The target is a nucleotidyltransferase domain-containing protein.

Target sequence: MSISHSQSTAETSSANLALARQIIFDKFKGYSVQVYLFGSHARGNARPTSDIDVGILPAEPLPIGLLAEVRDALFESTIPVNIDLVNLSQTDESFKQHILQEAIVWFD

Starting nanobody, numbered sequentially along the chain: EVQLLESGGGEVQPGGSLRLSCAASGFTVSSYDMSWYRQAPGKQREWVSTILLRGSTYYAESVKGRFTISRDNAKNTLYLQMSSLRAEDTAVYYCAAQDPDDTDPGGPNYWGQGTLVTVKP

Structure prediction before any mutation:
Amino acid sequence: MSISHSQSTAETSSANLALARQIIFDKFKGYSVQVYLFGSHARGNARPTSDIDVGILPAEPLPIGLLAEVRDALFESTIPVNIDLVNLSQTDESFKQHILQEAIVWFD
Amino acid sequence: EVQLLESGGGEVQPGGSLRLSCAASGFTVSSYDMSWYRQAPGKQREWVSTILLRGSTYYAESVKGRFTISRDNAKNTLYLQMSSLRAEDTAVYYCAAQDPDDTDPGGPNYWGQGTLVTVKP
């Protein structure tokens, strides 16, 4: 087992997560939104190429176009993996609870 | 006009398999979060599976390992492959589409009419 290889992989994944988190945080400034990481990255079994799955829970409906703007910012970034942004206020309660069982809070 | 049309339901024995299809028109399945729901008689509709815009898949615990959601963008069709079926899987199955940019609460934007799956006791 190579420590060098494992550390490089973890550093790449951490860098992608940190940049995604920062972009999302900047775009939601001024809004009351809970944001969660879920999926393989939250479970700790993601590969470096794994999608980043992010859930949001706004306290109030967000302005039309804001989510598209956040997705555009993520796509135009240097992050080399796909990022799903899911509005949990629009999902069925059982799906929402499934996501929240594994989720890591990014910010609130 | 947006339309979702499910097909492939039917009667199967326990342990059997079925593949449900949901043909979409009026929008592109790859632009929406796509889900399967089911409703048994006298019960509330329950979430079964979702494939997110970028392709990540999620499953209710009761179906994980037995059901597989997928889509074929060229045919504009969502699928649910069901295996190891049990009597408790008997329900009307619905395809649903949610615009990922919609910020209003209220659940999926579009629903199909449903297809009945009956697993014999």
């Amino acid at each position: 087992m190579s420590i060098s290889h494992s550390q490089s992989t973890a550093e790449t994944s951490s860098a992608n997560l940190a940049l995604a988190r920062q972009i999302i945080f900047d775009k939601f400034k001024g809004y009351s939104v809970q944001v969660y990481l879920f999926g393989s990255h939250a479970r700790g079994n993601a590969r470096p190429t794994s999608d980043i799955d992010v859930g949001i829970l706004p306290a109030e409906p967000l302005p039309i176009g804001l989510l598209a703007e956040v997705r555009d910012a993520l796509f135009e970034s240097t992050i080399p993996v796909n990022i799903d942004l899911v509005n949990l206020s629009q999902t069925d309660e059982s799906f929402k609870q499934h996501i929240l069982q594994e989720a890591i809070v990014w910010f609130d | 006009e947006v339309q979702l049309l499910e097909s492939g339901g039917g009667e199967v024995q326990p342990g059997g398999s079925l593949r449900l299809s949901c043909a979409a028109s009026g929008f592109t399945v790859s632009s929406y979060d796509m889900s399967w729901y089911r409703q048994a008689p006298g019960k509330q509709r329950e979430w079964v599976s979702t494939i997110l815009l970028r392709g990540s898949t999620y499953y209710a615990e009761s179906v994980k390992g037995r059901f597989t959601i997928s889509r074929d963008n060229a045919k504009n069709t969502l699928y649910l492959q069901m295996s190891s079926l049990r009597a408790e899987d008997t329900a009307v199955y619905y395809c649903a589409a949610q615009d990922p940019d919609d910020t209003d609460p209220g659940g999926p934007n579009y629903w199909g009419q449903g297809t009945l799956v009956t697993v014999k006791p």

All structures and binding outcomes here are computational predictions, not measurements.

## Step 1: D33F

Problem: Describe how the CDR1 variant D33F binds compared with the starting design, the first baseline.

Solution: It is predicted to bind more tightly and becomes the baseline. Aspartate makes no lasting contact, whereas phenylalanine rests against target V86, probably burying nonpolar surface. Binder L53 also gains a backbone hydrogen bond to target D84, and binder Y58 reaches target I99.

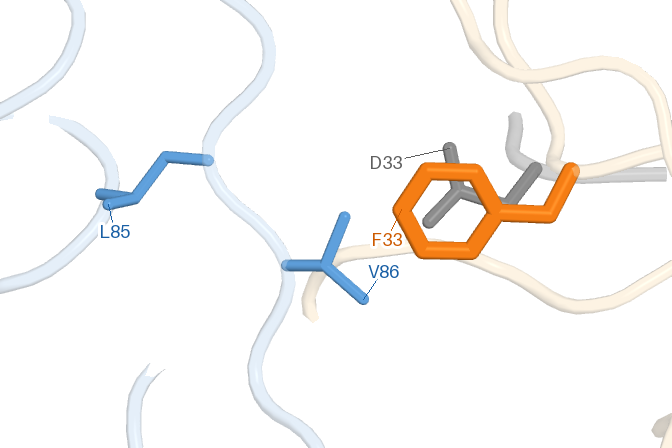
D33F near target L85 and V86, with the old side chain gray, the new orange and the target residues blue. Throughout, dashed lines are the polar contacts of just the one model drawn; the text follows the consensus of the predictions, so the two can differ.

## Step 2: T50S

Problem: Would T50S, in CDR2, weaken binding?

Solution: No, predicted binding is about the same. Both side chains touch target F95, so threonine's methyl group seems dispensable here. The baseline keeps T50.

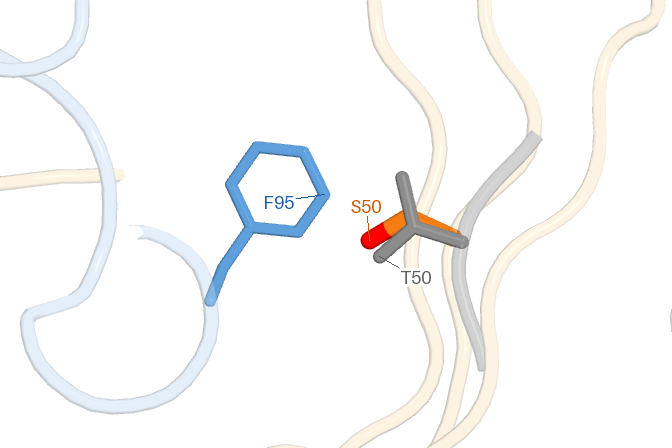
T50S beside target F95.

## Step 3: S56Y

Problem: Is S56Y, in CDR2, bad news for binding?

Solution: Yes, predicted binding suffers badly, so S56 stays. Serine hydrogen-bonds to target D51, while the variant cannot be placed reliably. A bulky ring may not fit this polar spot.

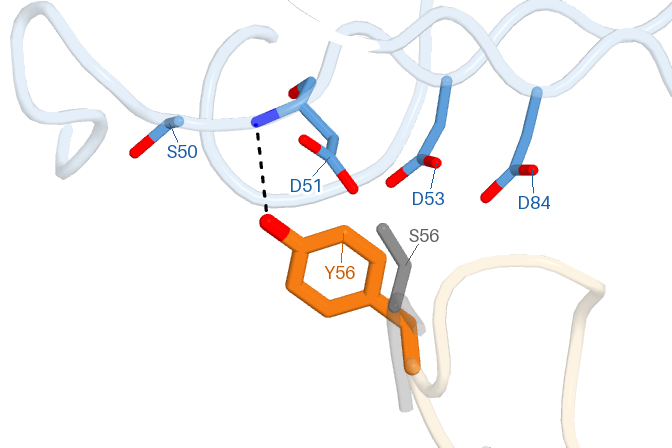
S56Y near target D51, D53 and D84.

## Step 4: L52H

Problem: How does the CDR2 variant L52H compare with the baseline?

Solution: It is predicted to bind far more weakly and is dropped. Leucine nestles against target F38, D84 and V86. The variant's position is uncertain, but a polar ring plausibly suits this largely nonpolar patch poorly.

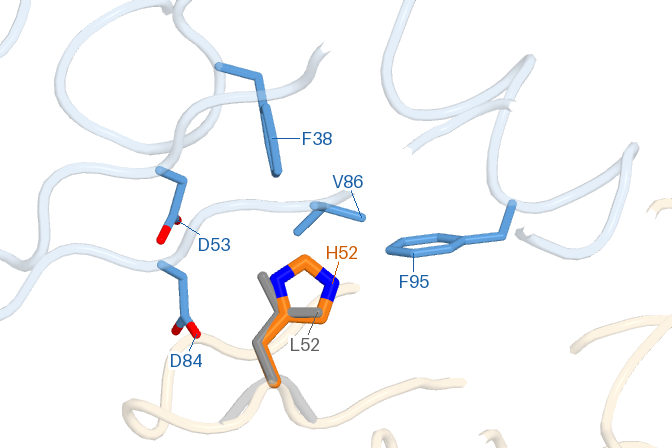
L52H, overlaid on the earlier pose, near target F38, D84 and V86.

## Step 5: L52K

Problem: Would L52K bind less well than the baseline?

Solution: Yes, far less well in the prediction, so L52 stays. No dependable binding arrangement emerges. Although target D84 is acidic, burying lysine's charge beside target F38 and V86 probably costs too much.

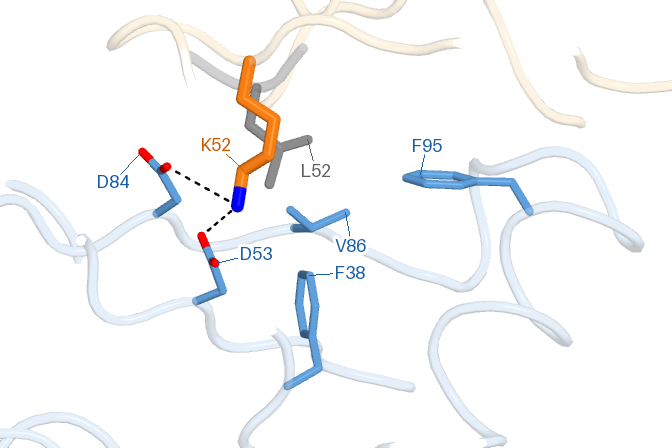
L52K near target F38, D84 and V86.

## Step 6: G106F

Problem: Does G106F, in CDR3, spell trouble for binding?

Solution: No, the predicted effect is neutral, and G106 stays. Glycine grazes target S89 and Q90, while phenylalanine finds no consistent partner, so its ring apparently adds nothing.

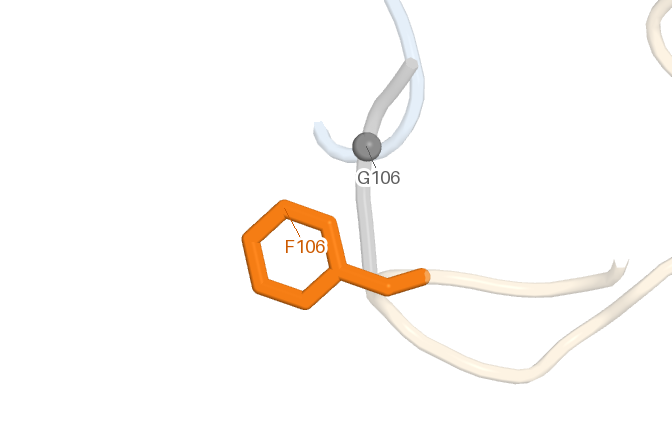
G106F, with the old binder overlaid on the new pose.

## Step 7: L53K

Problem: Describe how the CDR2 mutation L53K affects binding.

Solution: Predicted binding weakens, so L53 stays. Its backbone hydrogen-bonds to target D84, which lysine could also do in principle, yet the variant has no reliable placement. The contacts leave this loss unexplained.

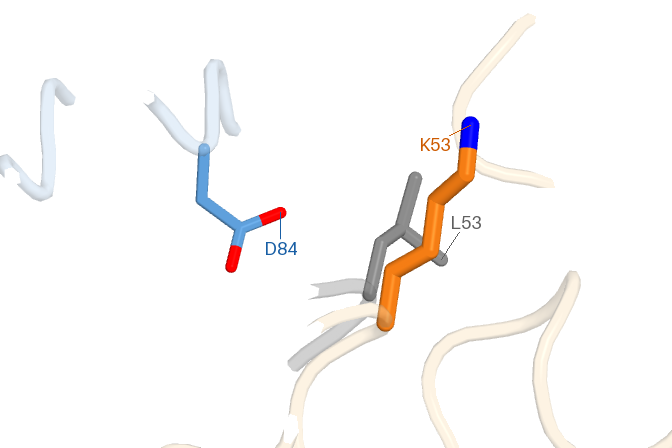
L53K beside target D84.

## Step 8: L52F and D104T

Problem: Would L52F in CDR2 with D104T in CDR3 weaken binding?

Solution: Yes, modelled binding falls, and neither is kept. In the baseline, L52 meets target F38, D84 and V86, and D104 brushes target Q90; the variant's contacts are uncertain. Phenylalanine may crowd the leucine site, but either mutation could be responsible.

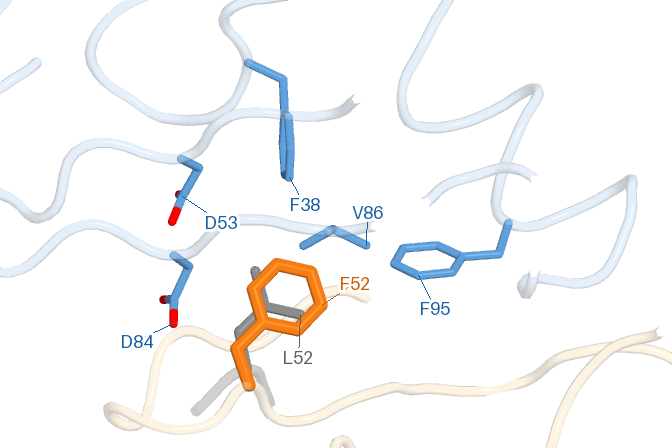
L52F near target F38, D84 and V86.

## Step 9: P108L

Problem: Is P108L, in CDR3, bad for binding?

Solution: No, it is predicted to be neutral, and P108 stays. Neither residue holds a contact with the target, which probably explains the indifference.

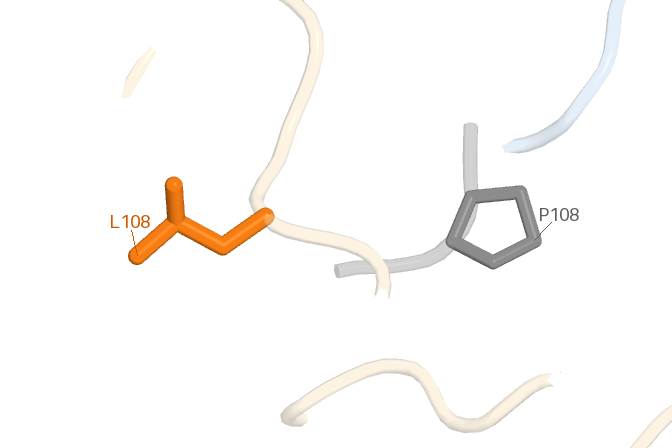
P108L, with the old binder overlaid on the new pose.

## Step 10: D102T and D104E

Problem: How does binding change with D102T and D104E, both in CDR3?

Solution: It is predicted to tighten, and both join the baseline. Where D102 only skims target Q90, T102 lies against it and forms a backbone hydrogen bond. Binder position 104 just brushes Q90 either way. The contacts point toward threonine, though this step cannot separate the two.

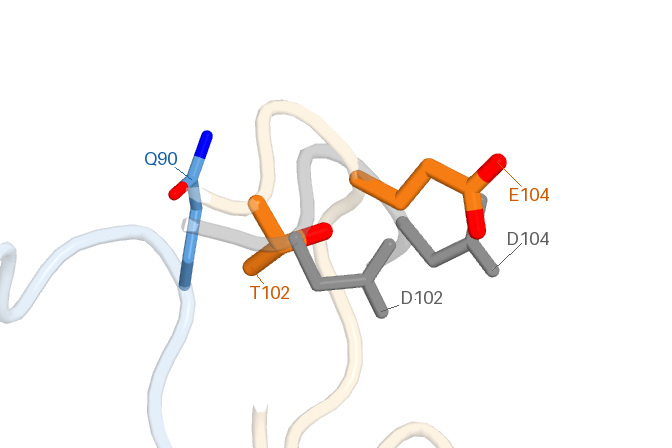
D102T and D104E beside target Q90.

## Step 11: F33W and P105I

Problem: Would F33W in CDR1 with P105I in CDR3 bind less well?

Solution: Yes, predicted binding is far weaker, and both are dropped. Tryptophan keeps target V86 and adds T91, while isoleucine presses against target S89 and Q90, which proline only grazes. These added contacts do not explain the loss; crowding or a loosened loop might.

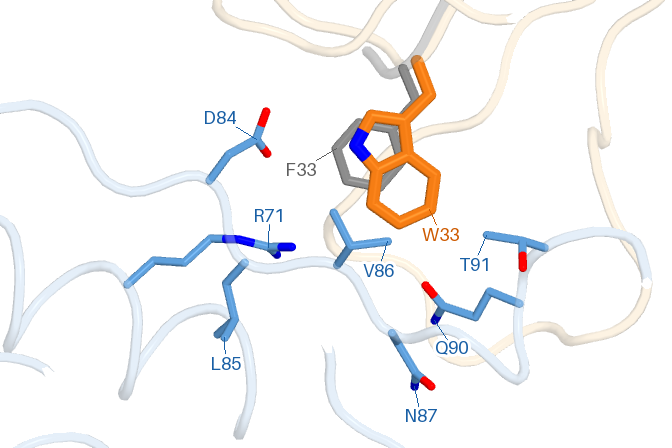
F33W near target V86, Q90 and T91.

## Step 12: D101L and T102D

Problem: Is the CDR3 pair D101L and T102D bad news?

Solution: Yes, computed binding drops sharply, and the baseline stands. Leucine trades a salt bridge with target R71 for contact with target A68. D102 keeps the backbone hydrogen bond to target Q90 but loses threonine's packing, while binder Q98 settles against Q90. The lost charge pair is a plausible cause, though not isolated here.

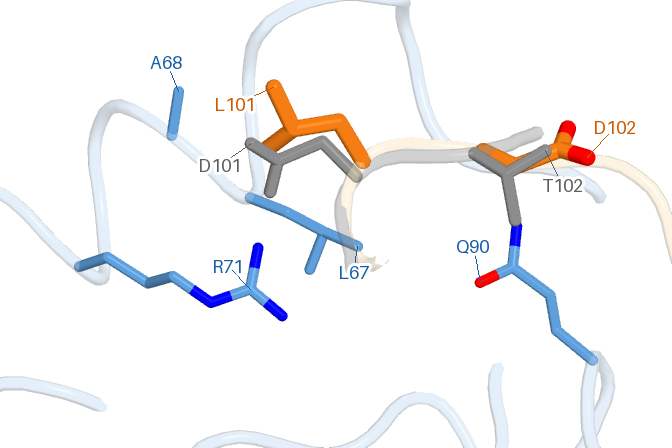
D101L and T102D near target A68, R71 and Q90.

## Step 13: T50S

Problem: Describe how T50S binds compared with the current baseline.

Solution: This time it is predicted to bind more weakly, so T50 stays. Both residues still touch target F95, so the contacts offer no explanation. A mutation tolerated in one background may be costly in another.

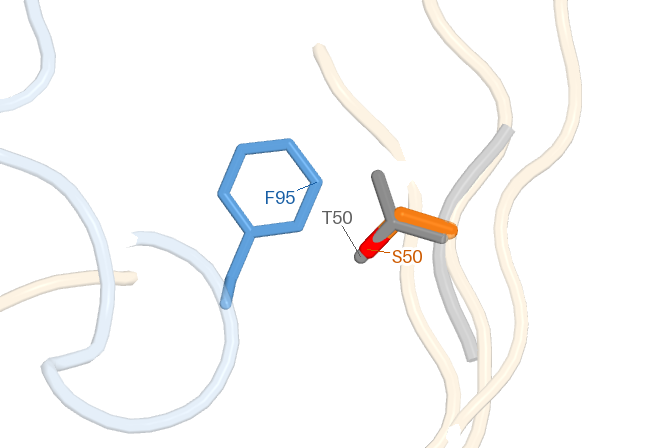
T50S beside target F95.

## Step 14: T102I

Problem: Would T102I weaken binding?

Solution: Yes, modelled binding declines, and T102 stays. Isoleucine preserves the backbone hydrogen bond to target Q90 but loses the packing. Threonine's small, polar side chain may fit against this glutamine better.

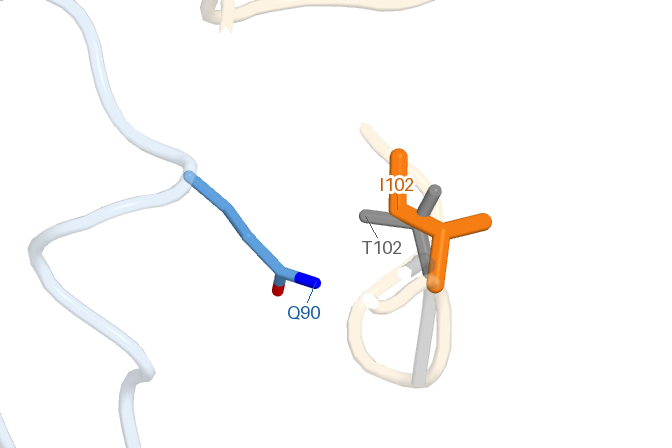
T102I beside target Q90.

## Step 15: F33I and Y58N

Problem: Do F33I in CDR1 and Y58N in CDR2 hurt binding?

Solution: Yes, predicted binding suffers, and neither is kept. Isoleucine scarcely reaches phenylalanine's partner, target V86. Tyrosine contacts target F38, G39, F95, H98 and I99 and hydrogen-bonds to D53; asparagine retains only F95. Losing either aromatic ring could account for the decline.

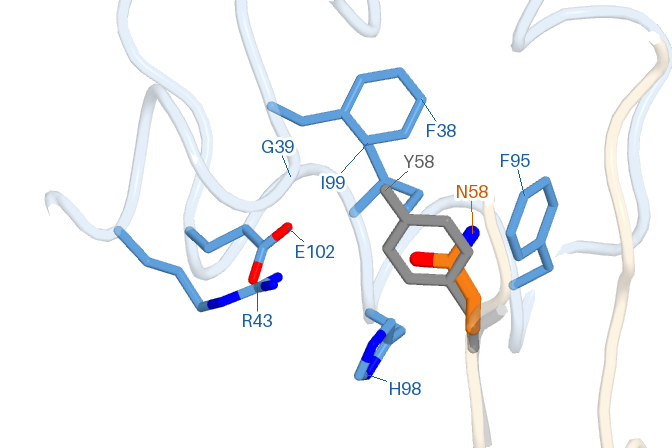
Y58N near target F38, G39, F95, H98 and I99.

## Step 16: D101I

Problem: How does D101I compare with the baseline?

Solution: It is predicted to bind far more weakly, so D101 stays. The salt bridge to target R71 disappears, and isoleucine finds no stable replacement contact. Together with step 12, this single mutation suggests that the charge pair matters greatly.

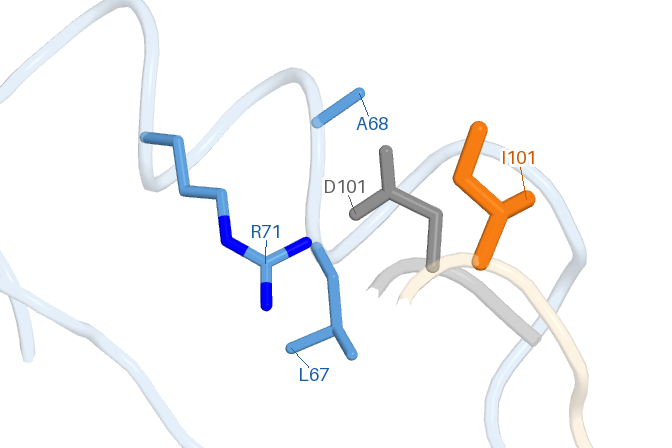
D101I near target L67, A68 and R71.

## Step 17: R54S

Problem: Would the CDR2 variant R54S bind less well?

Solution: No, it is expected to bind better, and it becomes the baseline. Arginine lies against target N82 and D84, with a backbone hydrogen bond to D84. Serine keeps that bond and the N82 contact, touches target D51, and adds hydrogen bonds to D51 and D84. A short hydroxyl apparently fits between these acids better than a long, positive side chain.

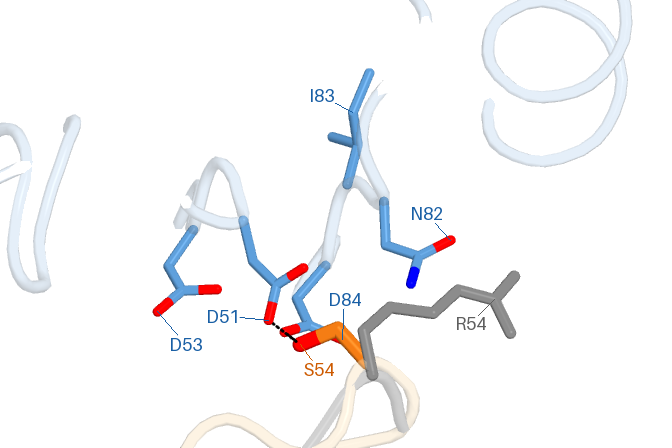
R54S near target D51, N82 and D84.

## Step 18: E104D

Problem: Is the reversion E104D bad news for binding?

Solution: No, the prediction is neutral, and E104 stays. A backbone hydrogen bond to target Q90 fades to a light touch, and binder S54 loses contact with target N82, at no evident cost. This suggests that D102T supplies most of the gain in step 10.

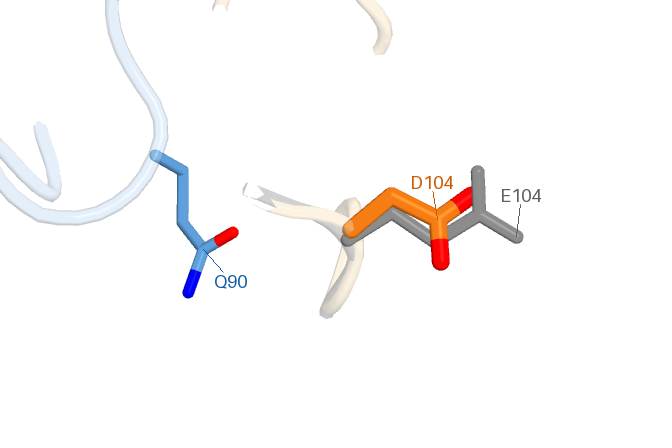
E104D beside target Q90.

## Step 19: Q98K

Problem: Describe how the CDR3 mutation Q98K affects binding.

Solution: Predicted binding is far weaker, so Q98 stays. Lysine keeps the hydrogen bond to target Q90's backbone and adds packing there. Backbone hydrogen bonds to Q90 shift from binder E104 and G107 to T102, binder T103 meets target I64, and binder G106 bonds to target T91's backbone. These exchanges do not clearly explain the loss, though the new charge may disturb the loop.

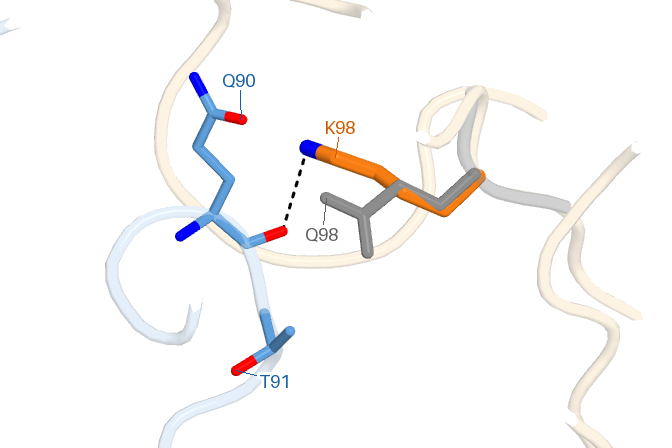
Q98K near target Q90 and T91.

## What this target favors

The best design comes from step 17, carries D33F, R54S, D102T and D104E, and is predicted to bind far better than the start, with a confidently modelled interface.

Final sequence: EVQLLESGGGEVQPGGSLRLSCAASGFTVSSYFMSWYRQAPGKQREWVSTILLSGSTYYAESVKGRFTISRDNAKNTLYLQMSSLRAEDTAVYYCAAQDPDTTEPGGPNYWGQGTLVTVKP

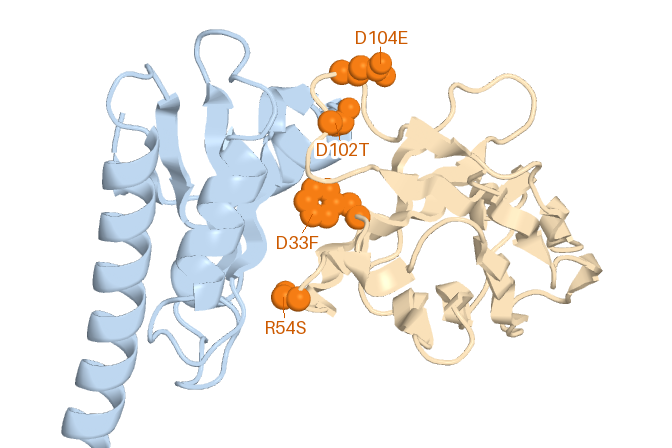
The final complex, with the target pale blue, the binder pale orange and the mutated side chains as orange spheres.

The predictions favor well-fitted nonpolar side chains over target F38, V86 and F95: phenylalanine at binder position 33, leucine at 52 and probably tyrosine at 58, supported by T50. Framework Y37 and W47 also make contact but remain untested.

Against target D51, D53 and D84, they favor small hydrogen-bond donors, namely serines at binder positions 54 and 56, with L53 retained. In CDR3, they favor aspartate at 101 facing target R71, and glutamine at 98 and threonine at 102 facing target Q90. Either acid serves at 104.

They argue against polar or charged residues at binder position 52, bulk at 56, lysine at 53 or 98, and nonpolar replacements at 101. Larger nonpolar side chains at 106 and 108 bring no predicted benefit.